The target is U-scoloptoxin(16)-Er6a from Ethmostigmus rubripes.

Target sequence: WLSIGKIAIKDGKCDPKNGNLYAIGEKWYNDEDCFEITCIQGDKGSVAQQVASCPVHAVKPGCELVFPGGTYPKCCPYYECPNS

Starting nanobody, numbered sequentially along its chain: QVQLQESGGGLVQPGGSLRLSCAASGFNLDYAFLSWVRQAPGEGREWVSSILWIDGRTYYADSVKGRFTIARDNVKNTLYLLMDSLKSDDTAVYYCAKLRRPSLDEEAFKYWGQGTQVTVSS

Modelled complex:
Amino acid sequence: WLSIGKIAIKDGKCDPKNGNLYAIGEKWYNDEDCFEITCIQGDKGSVAQQVASCPVHAVKPGCELVFPGGTYPKCCPYYECPNS
Amino acid sequence: QVQLQESGGGLVQPGGSLRLSCAASGFNLDYAFLSWVRQAPGEGREWVSSILWIDGRTYYADSVKGRFTIARDNVKNTLYLLMDSLKSDDTAVYYCAKLRRPSLDEEAFKYWGQGTQVTVSS
């Protein structure tokens, strides 16, 4: 799922307040929550963030929700359903 | 460090309304999927509602659709659960929760608040 949101700007770059600045086109990751973020061009000399997030799964009774490792999208959770 | 603090629980009559709050700090809410989860006495945990903070997209369990509203306040960094048309089945401790890392297999969410009690009694 892709979302576009506001982000702080510093020196013409995206500032996610994580100690780094990112130029338009640069990506960074939040592996704990499984997000990929891209600094993109915003309105008239500004910037925006494009945030990619995992699909939301409806609760599946009898299945186990698995949280794999890695970076987006490999870290996206999935259901492992009955022993087949 | 992630901190989640629930408040606003209480005793309410059936058909009544209540608003729960969750103050959130220690992480970037733009990269967060926040949830309300409840646990009734003697029961397992039940997912209630979630919000993707960056764009405000919401998700609801079937048992609460049309009655509960999840909301955010970007200024106060506060998550809300607005509960209307409350029923005795809604009696539970309500937790604010944040997504779990995949290395743990027993729970859907890694960070939990202390919970706030909601009691619906005639």

All structures and binding changes here come from a model's assessment of each variant's predicted interface, not from measurement.

What happens when the binder takes R57S in its CDR2 loop?

Prediction: The design underperforms in silico, and the starting sequence remains the baseline. Binder Arg57 lies against target Trp1, whereas the short serine hardly reaches it. Nearby contacts also shift, but the likely lesson is that this position needs a side chain long enough to cover the tryptophan.

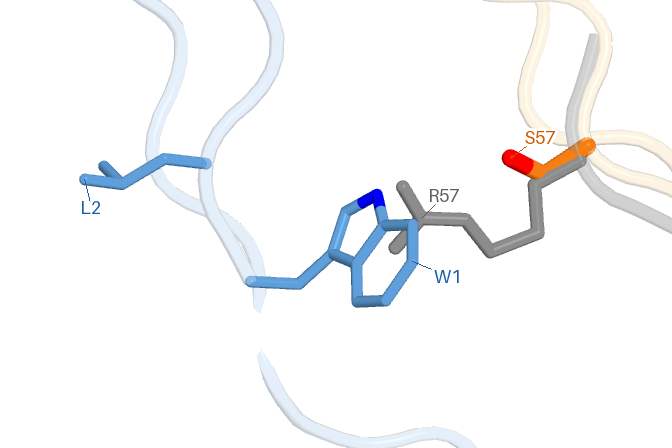
R57S beside target Trp1 and Leu2, with the old side chain in gray, the new one in orange and target residues in blue. Here and below, any dashes link polar atoms that lie close in one sampled model; some don't hold up in repeat predictions, and the text doesn't count them.

How does the binder fare with K98N and P102V, both in CDR3?

Prediction: The result is a large predicted loss, and neither mutation is kept. Binder Lys98 forms a salt bridge with target Asp33 in the baseline, while Pro102 has no stable partner. The mutant cannot be placed on the target with confidence. Losing the charge pair is a plausible cause, though removing a proline may also reshape the loop.

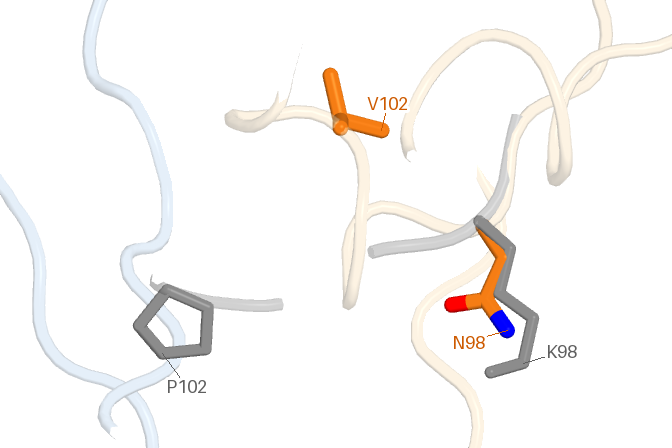
K98N and P102V, with the old binder laid onto the new pose.

What about the adjacent CDR3 mutations R101N and P102F?

Prediction: Modelled binding is essentially unchanged, so the baseline stays. Binder Arg101 only grazes the target, whereas Asn101 hydrogen-bonds to the backbone of target Pro55 and rests against Pro77. The new Phe102 reaches target Val56. Elsewhere, binder Asp55 loses its hydrogen bond to target Trp1, which may offset these additions.

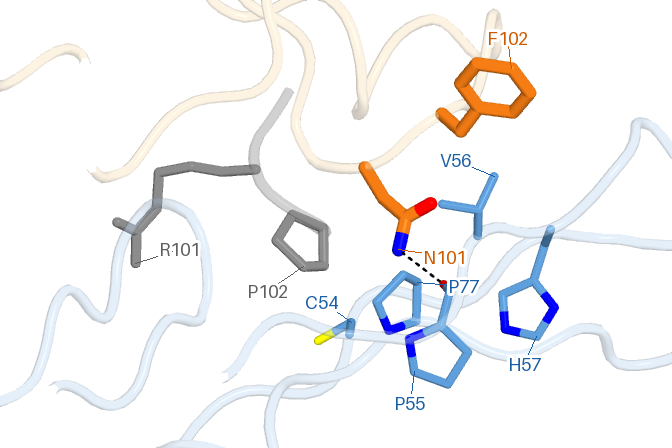
R101N and P102F near target Cys54, Pro55, Val56, His57 and Pro77, with the old binder laid onto the new pose.

What comes of combining A32S in CDR1, R57K in CDR2 and E106V in CDR3?

Prediction: This design outperforms in silico and becomes the baseline. Lysine, long and positive like arginine, preserves the contact with target Trp1. Binder position 32 still just brushes target Phe35, and position 106 still has no lasting contact. Binder Ile54 gains contact with target Gln49, but the contacts explain little, and no single mutation can take the credit.

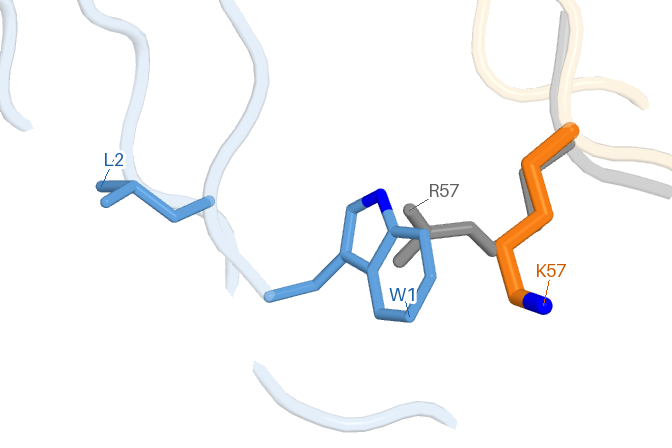
R57K beside target Trp1 and Leu2.

How does CDR3 respond to the more hydrophobic pair D105L and A108I?

Prediction: There is a predicted loss, and the pair is dropped. Binder Leu105 settles against target Val59 and Leu65, which the aspartate only skims, and Ile108 meets target Phe67 as the alanine does. These pairings look chemically sensible, so the contacts do not account for the result.

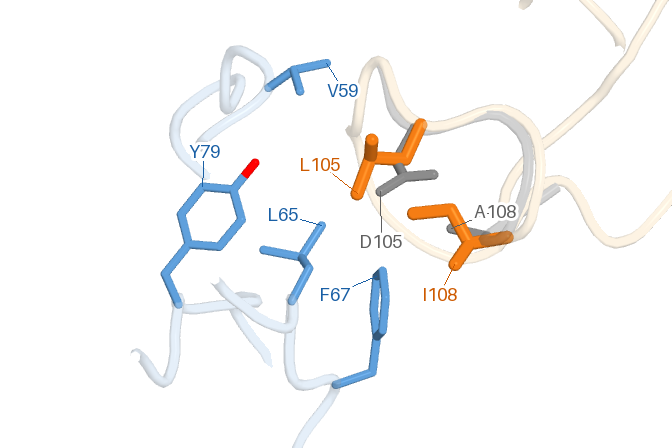
D105L and A108I with target Val59, Leu65, Phe67 and Tyr79.

What does S103F, an aromatic ring in the middle of CDR3, do?

Prediction: The design comes out about level in silico and is not adopted. Binder Ser103 scarcely reaches target Leu65, while the phenylalanine nestles among target His57, Leu65, Pro77 and Tyr79. Meanwhile, binder Tyr31 loses contact with target Asn30, and binder Ile54 with target Gln49. Packing may simply be traded between parts of the interface.

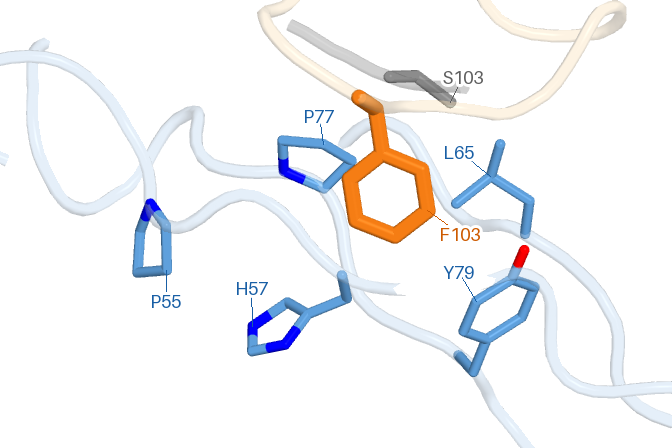
S103F among target Pro55, His57, Leu65, Pro77 and Tyr79.

Where do L34M in CDR1 and L99A in CDR3 lead?

Prediction: They bring a predicted gain, and both enter the baseline. Binder position 34 has no steady target contact before or after, and position 99 only brushes target Asp33. Elsewhere, binder Asn28 gains a hydrogen bond to the backbone of target Pro16, and binder Pro102 meets target Phe35. One or both mutations may act indirectly by changing how the loops sit.

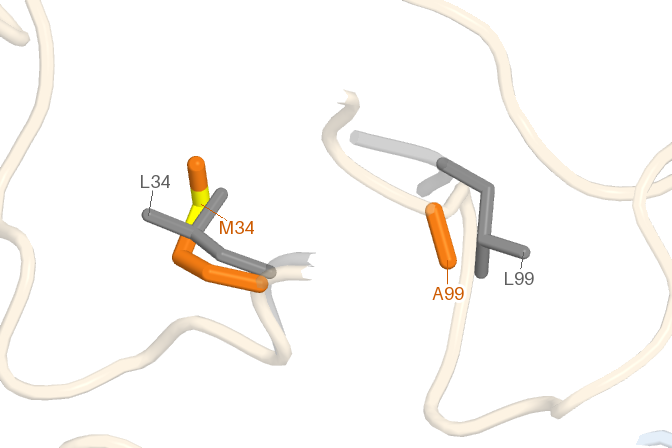
The binder mutations L34M and L99A.

What is the effect of K57R in CDR2 together with R101K and L104R in CDR3?

Prediction: The combination underperforms in silico, leaving the baseline in place. In this baseline, binder Arg101 lies against target Asp33, Cys34, Phe67 and Pro77 and hydrogen-bonds to the backbone of Pro68 and Cys75. Lysine retains all of these. Binder Arg57 still covers target Trp1, and Arg104 keeps target Val56 while adding Ala58. The bond from binder Asn28 to target Pro16 disappears, but the contacts offer no clear cause.

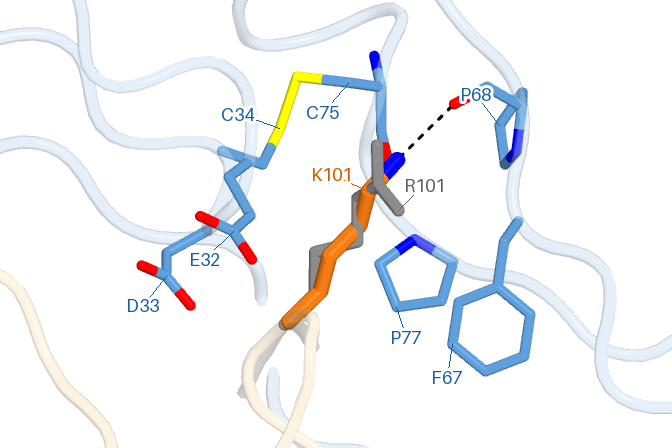
R101K with target Glu32, Asp33, Cys34, Phe67, Pro68, Cys75 and Pro77.

And what does L104R do alone?

Prediction: It makes no appreciable difference in silico and is not kept. Like leucine, the arginine leans on target Val56, presumably through its hydrocarbon stem. Binder Asn28 again loses its bond to target Pro16, so that bond alone is unlikely to explain the previous loss. Suspicion falls instead on K57R, R101K or the combination.

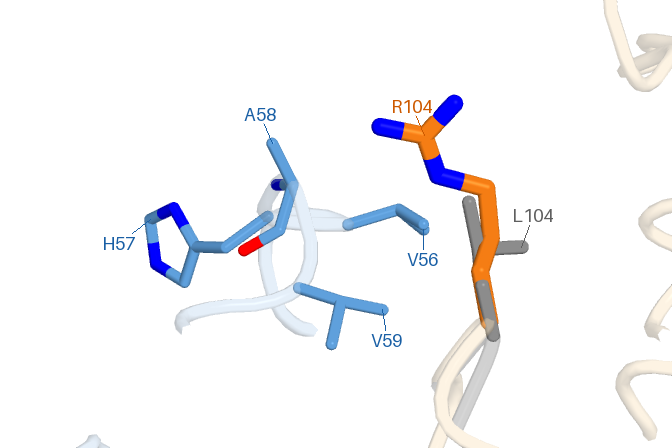
L104R beside target Val56, His57, Ala58 and Val59.

How does L52I, an exchange of isomers in CDR2, turn out?

Prediction: A predicted loss follows, so leucine stays. Binder Leu52 touches both Trp1 and Phe35 of the target, while isoleucine keeps only Trp1. Among other shifts, binder Ile54 leaves target Ser3 and Gln49, and binder Asp55 loses its hydrogen bond to Trp1. Branching closer to the backbone probably fits this aromatic patch less well.

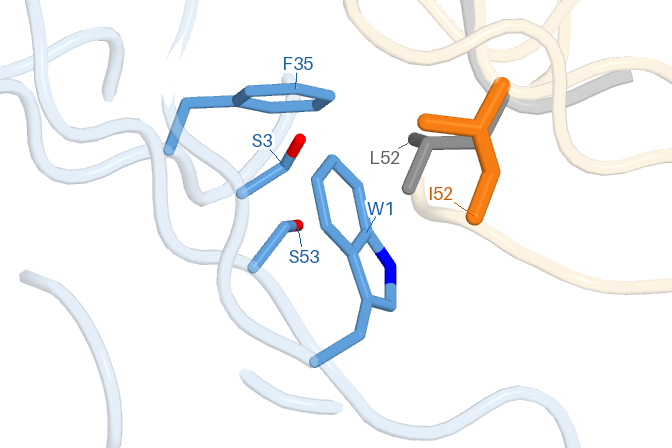
L52I with target Trp1, Ser3, Phe35 and Ser53.

What if L52D in CDR2 is joined by R100G and L104I in CDR3?

Prediction: The design underperforms heavily in silico and is discarded. In the baseline, binder Leu52 contacts target Trp1 and Phe35, Arg100 lies on target Phe67, and Leu104 meets target Val56. No reliable pose emerges for the mutant. A charge beside aromatic rings could be costly, as could losing the arginine side chain, but the effects cannot be separated.

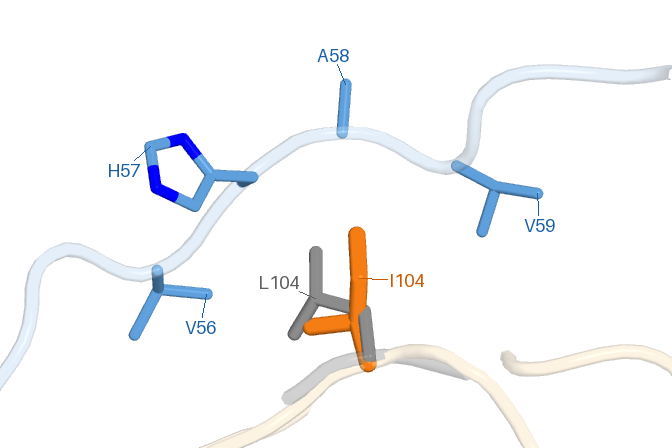
L104I beside target Val56, His57, Ala58 and Val59.

What results from M34L, K57R and A99R, one in each CDR?

Prediction: The predicted loss is large, and the baseline holds. The model finds no convincing arrangement for the complex, so new contacts cannot be read. Binder Leu34 and Arg57 both occur in the starting design, which makes Arg99 the likeliest suspect. Although target Asp33 is near enough for Ala99 to brush it, there may be no room for a bulky arginine.

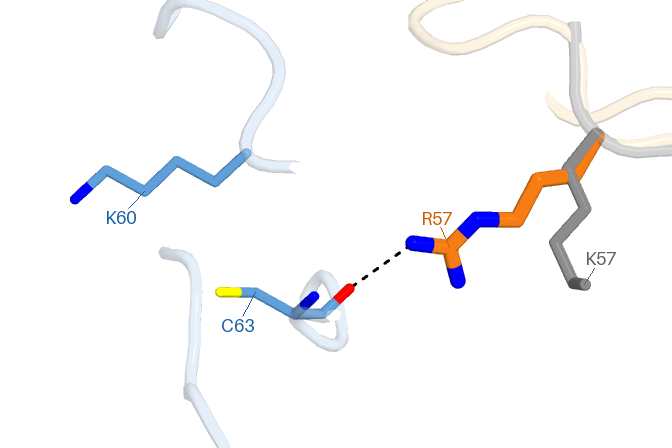
K57R with target Lys60 and Cys63, the old binder laid onto the new pose.

How do the CDR3 mutations L104F, E107R and K110A compare with the baseline?

Prediction: They roughly tie with it in silico and are not carried forward. Binder Phe104 keeps the contact with target Val56, and Arg107 gains hydrogen bonds to the backbone of target Lys60 and Cys63. Removing binder Lys110 breaks its salt bridge with target Glu32, but binder Arg100 takes over that pairing, which may cushion the change.

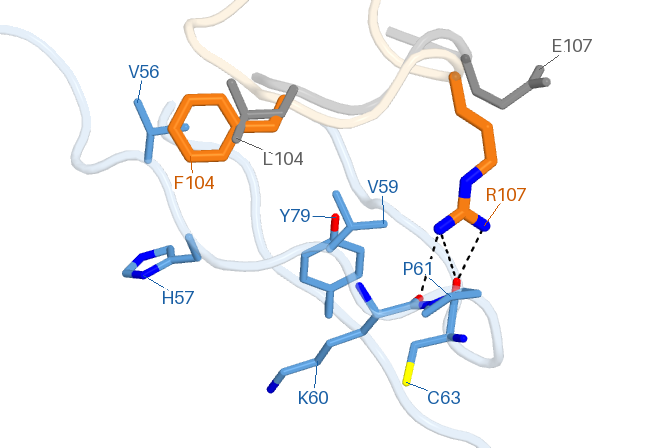
L104F and E107R near target Val56, Val59, Lys60, Cys63 and Tyr79.

What follows from the single CDR1 mutation D30G?

Prediction: It underperforms by a wide margin in silico, so aspartate is retained. Binder Asp30 hydrogen-bonds to target Gln49, and with glycine there the binder's placement becomes uncertain. This mutation is isolated, so the position clearly matters to the model. The cause may be the missing bond, a more flexible loop, or both.

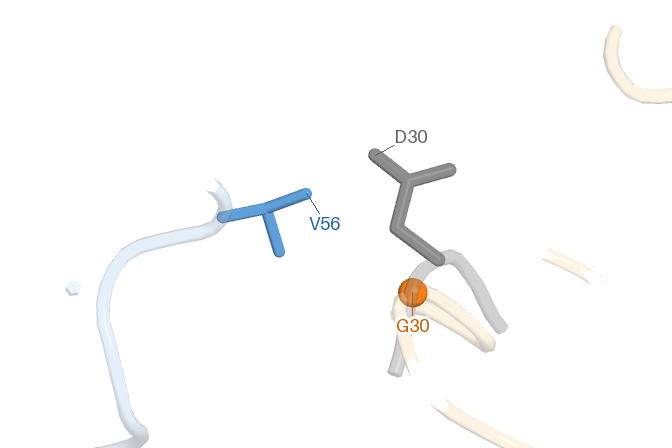
D30G with target Val56, the old binder laid onto the new pose.

What does L104P do in CDR3?

Prediction: It gives a slight predicted gain and joins the baseline. Proline rests against target Val56 just as leucine does, so the contacts do not explain the difference. Arginine and phenylalanine also reach Val56, suggesting a tolerant position where proline may help a little by stiffening the loop.

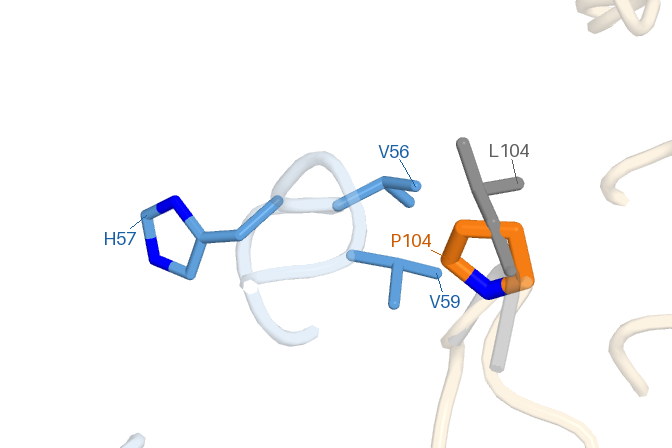
L104P beside target Val56, His57 and Val59.

The best design overall carries A32S, L34M, R57K, L99A, L104P and E106V. It far outperforms the starting nanobody in silico, and its interface is predicted with confidence.

Final sequence: QVQLQESGGGLVQPGGSLRLSCAASGFNLDYSFMSWVRQAPGEGREWVSSILWIDGKTYYADSVKGRFTIARDNVKNTLYLLMDSLKSDDTAVYYCAKARRPSPDVEAFKYWGQGTQVTVSS

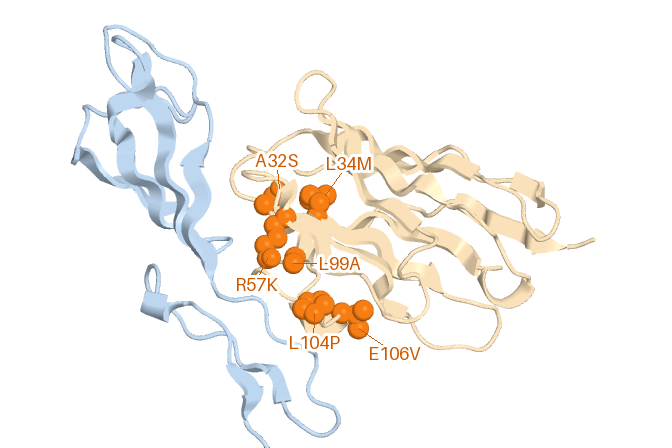
The final complex, with the target in pale blue, the binder in pale orange and side chains that differ from the start as orange spheres.

Against this target, the predictions favor a CDR1 with Asp30 hydrogen-bonding to target Gln49 and an aromatic Tyr31 spread over target Phe35, Ile37 and Val51. In CDR2, they favor leucine at 52 against target Trp1 and Phe35, and a long side chain such as lysine at 57 on Trp1. The nonpolar Ile54 and hydrogen-bonding Asp55 of the binder complete this patch, although, like Tyr31, they are never mutated.

In CDR3, the favored design sets positive Lys98 and Lys110 opposite target Asp33 and Glu32. Binder Arg100 and Arg101 lie on target Phe67, with Arg101 also bonding to the target backbone. A small residue at 99, paired with Met34, does well, and proline has a slight edge at 104.

The predictions argue against glycine at binder position 30, isoleucine at 52 and serine at 57. With less certainty, because they come in combinations, they also disfavor a charge at 52, bulk at 99 and removal of Lys98 or Arg100. Larger hydrophobic side chains facing target Leu65 add contacts but bring no predicted gain.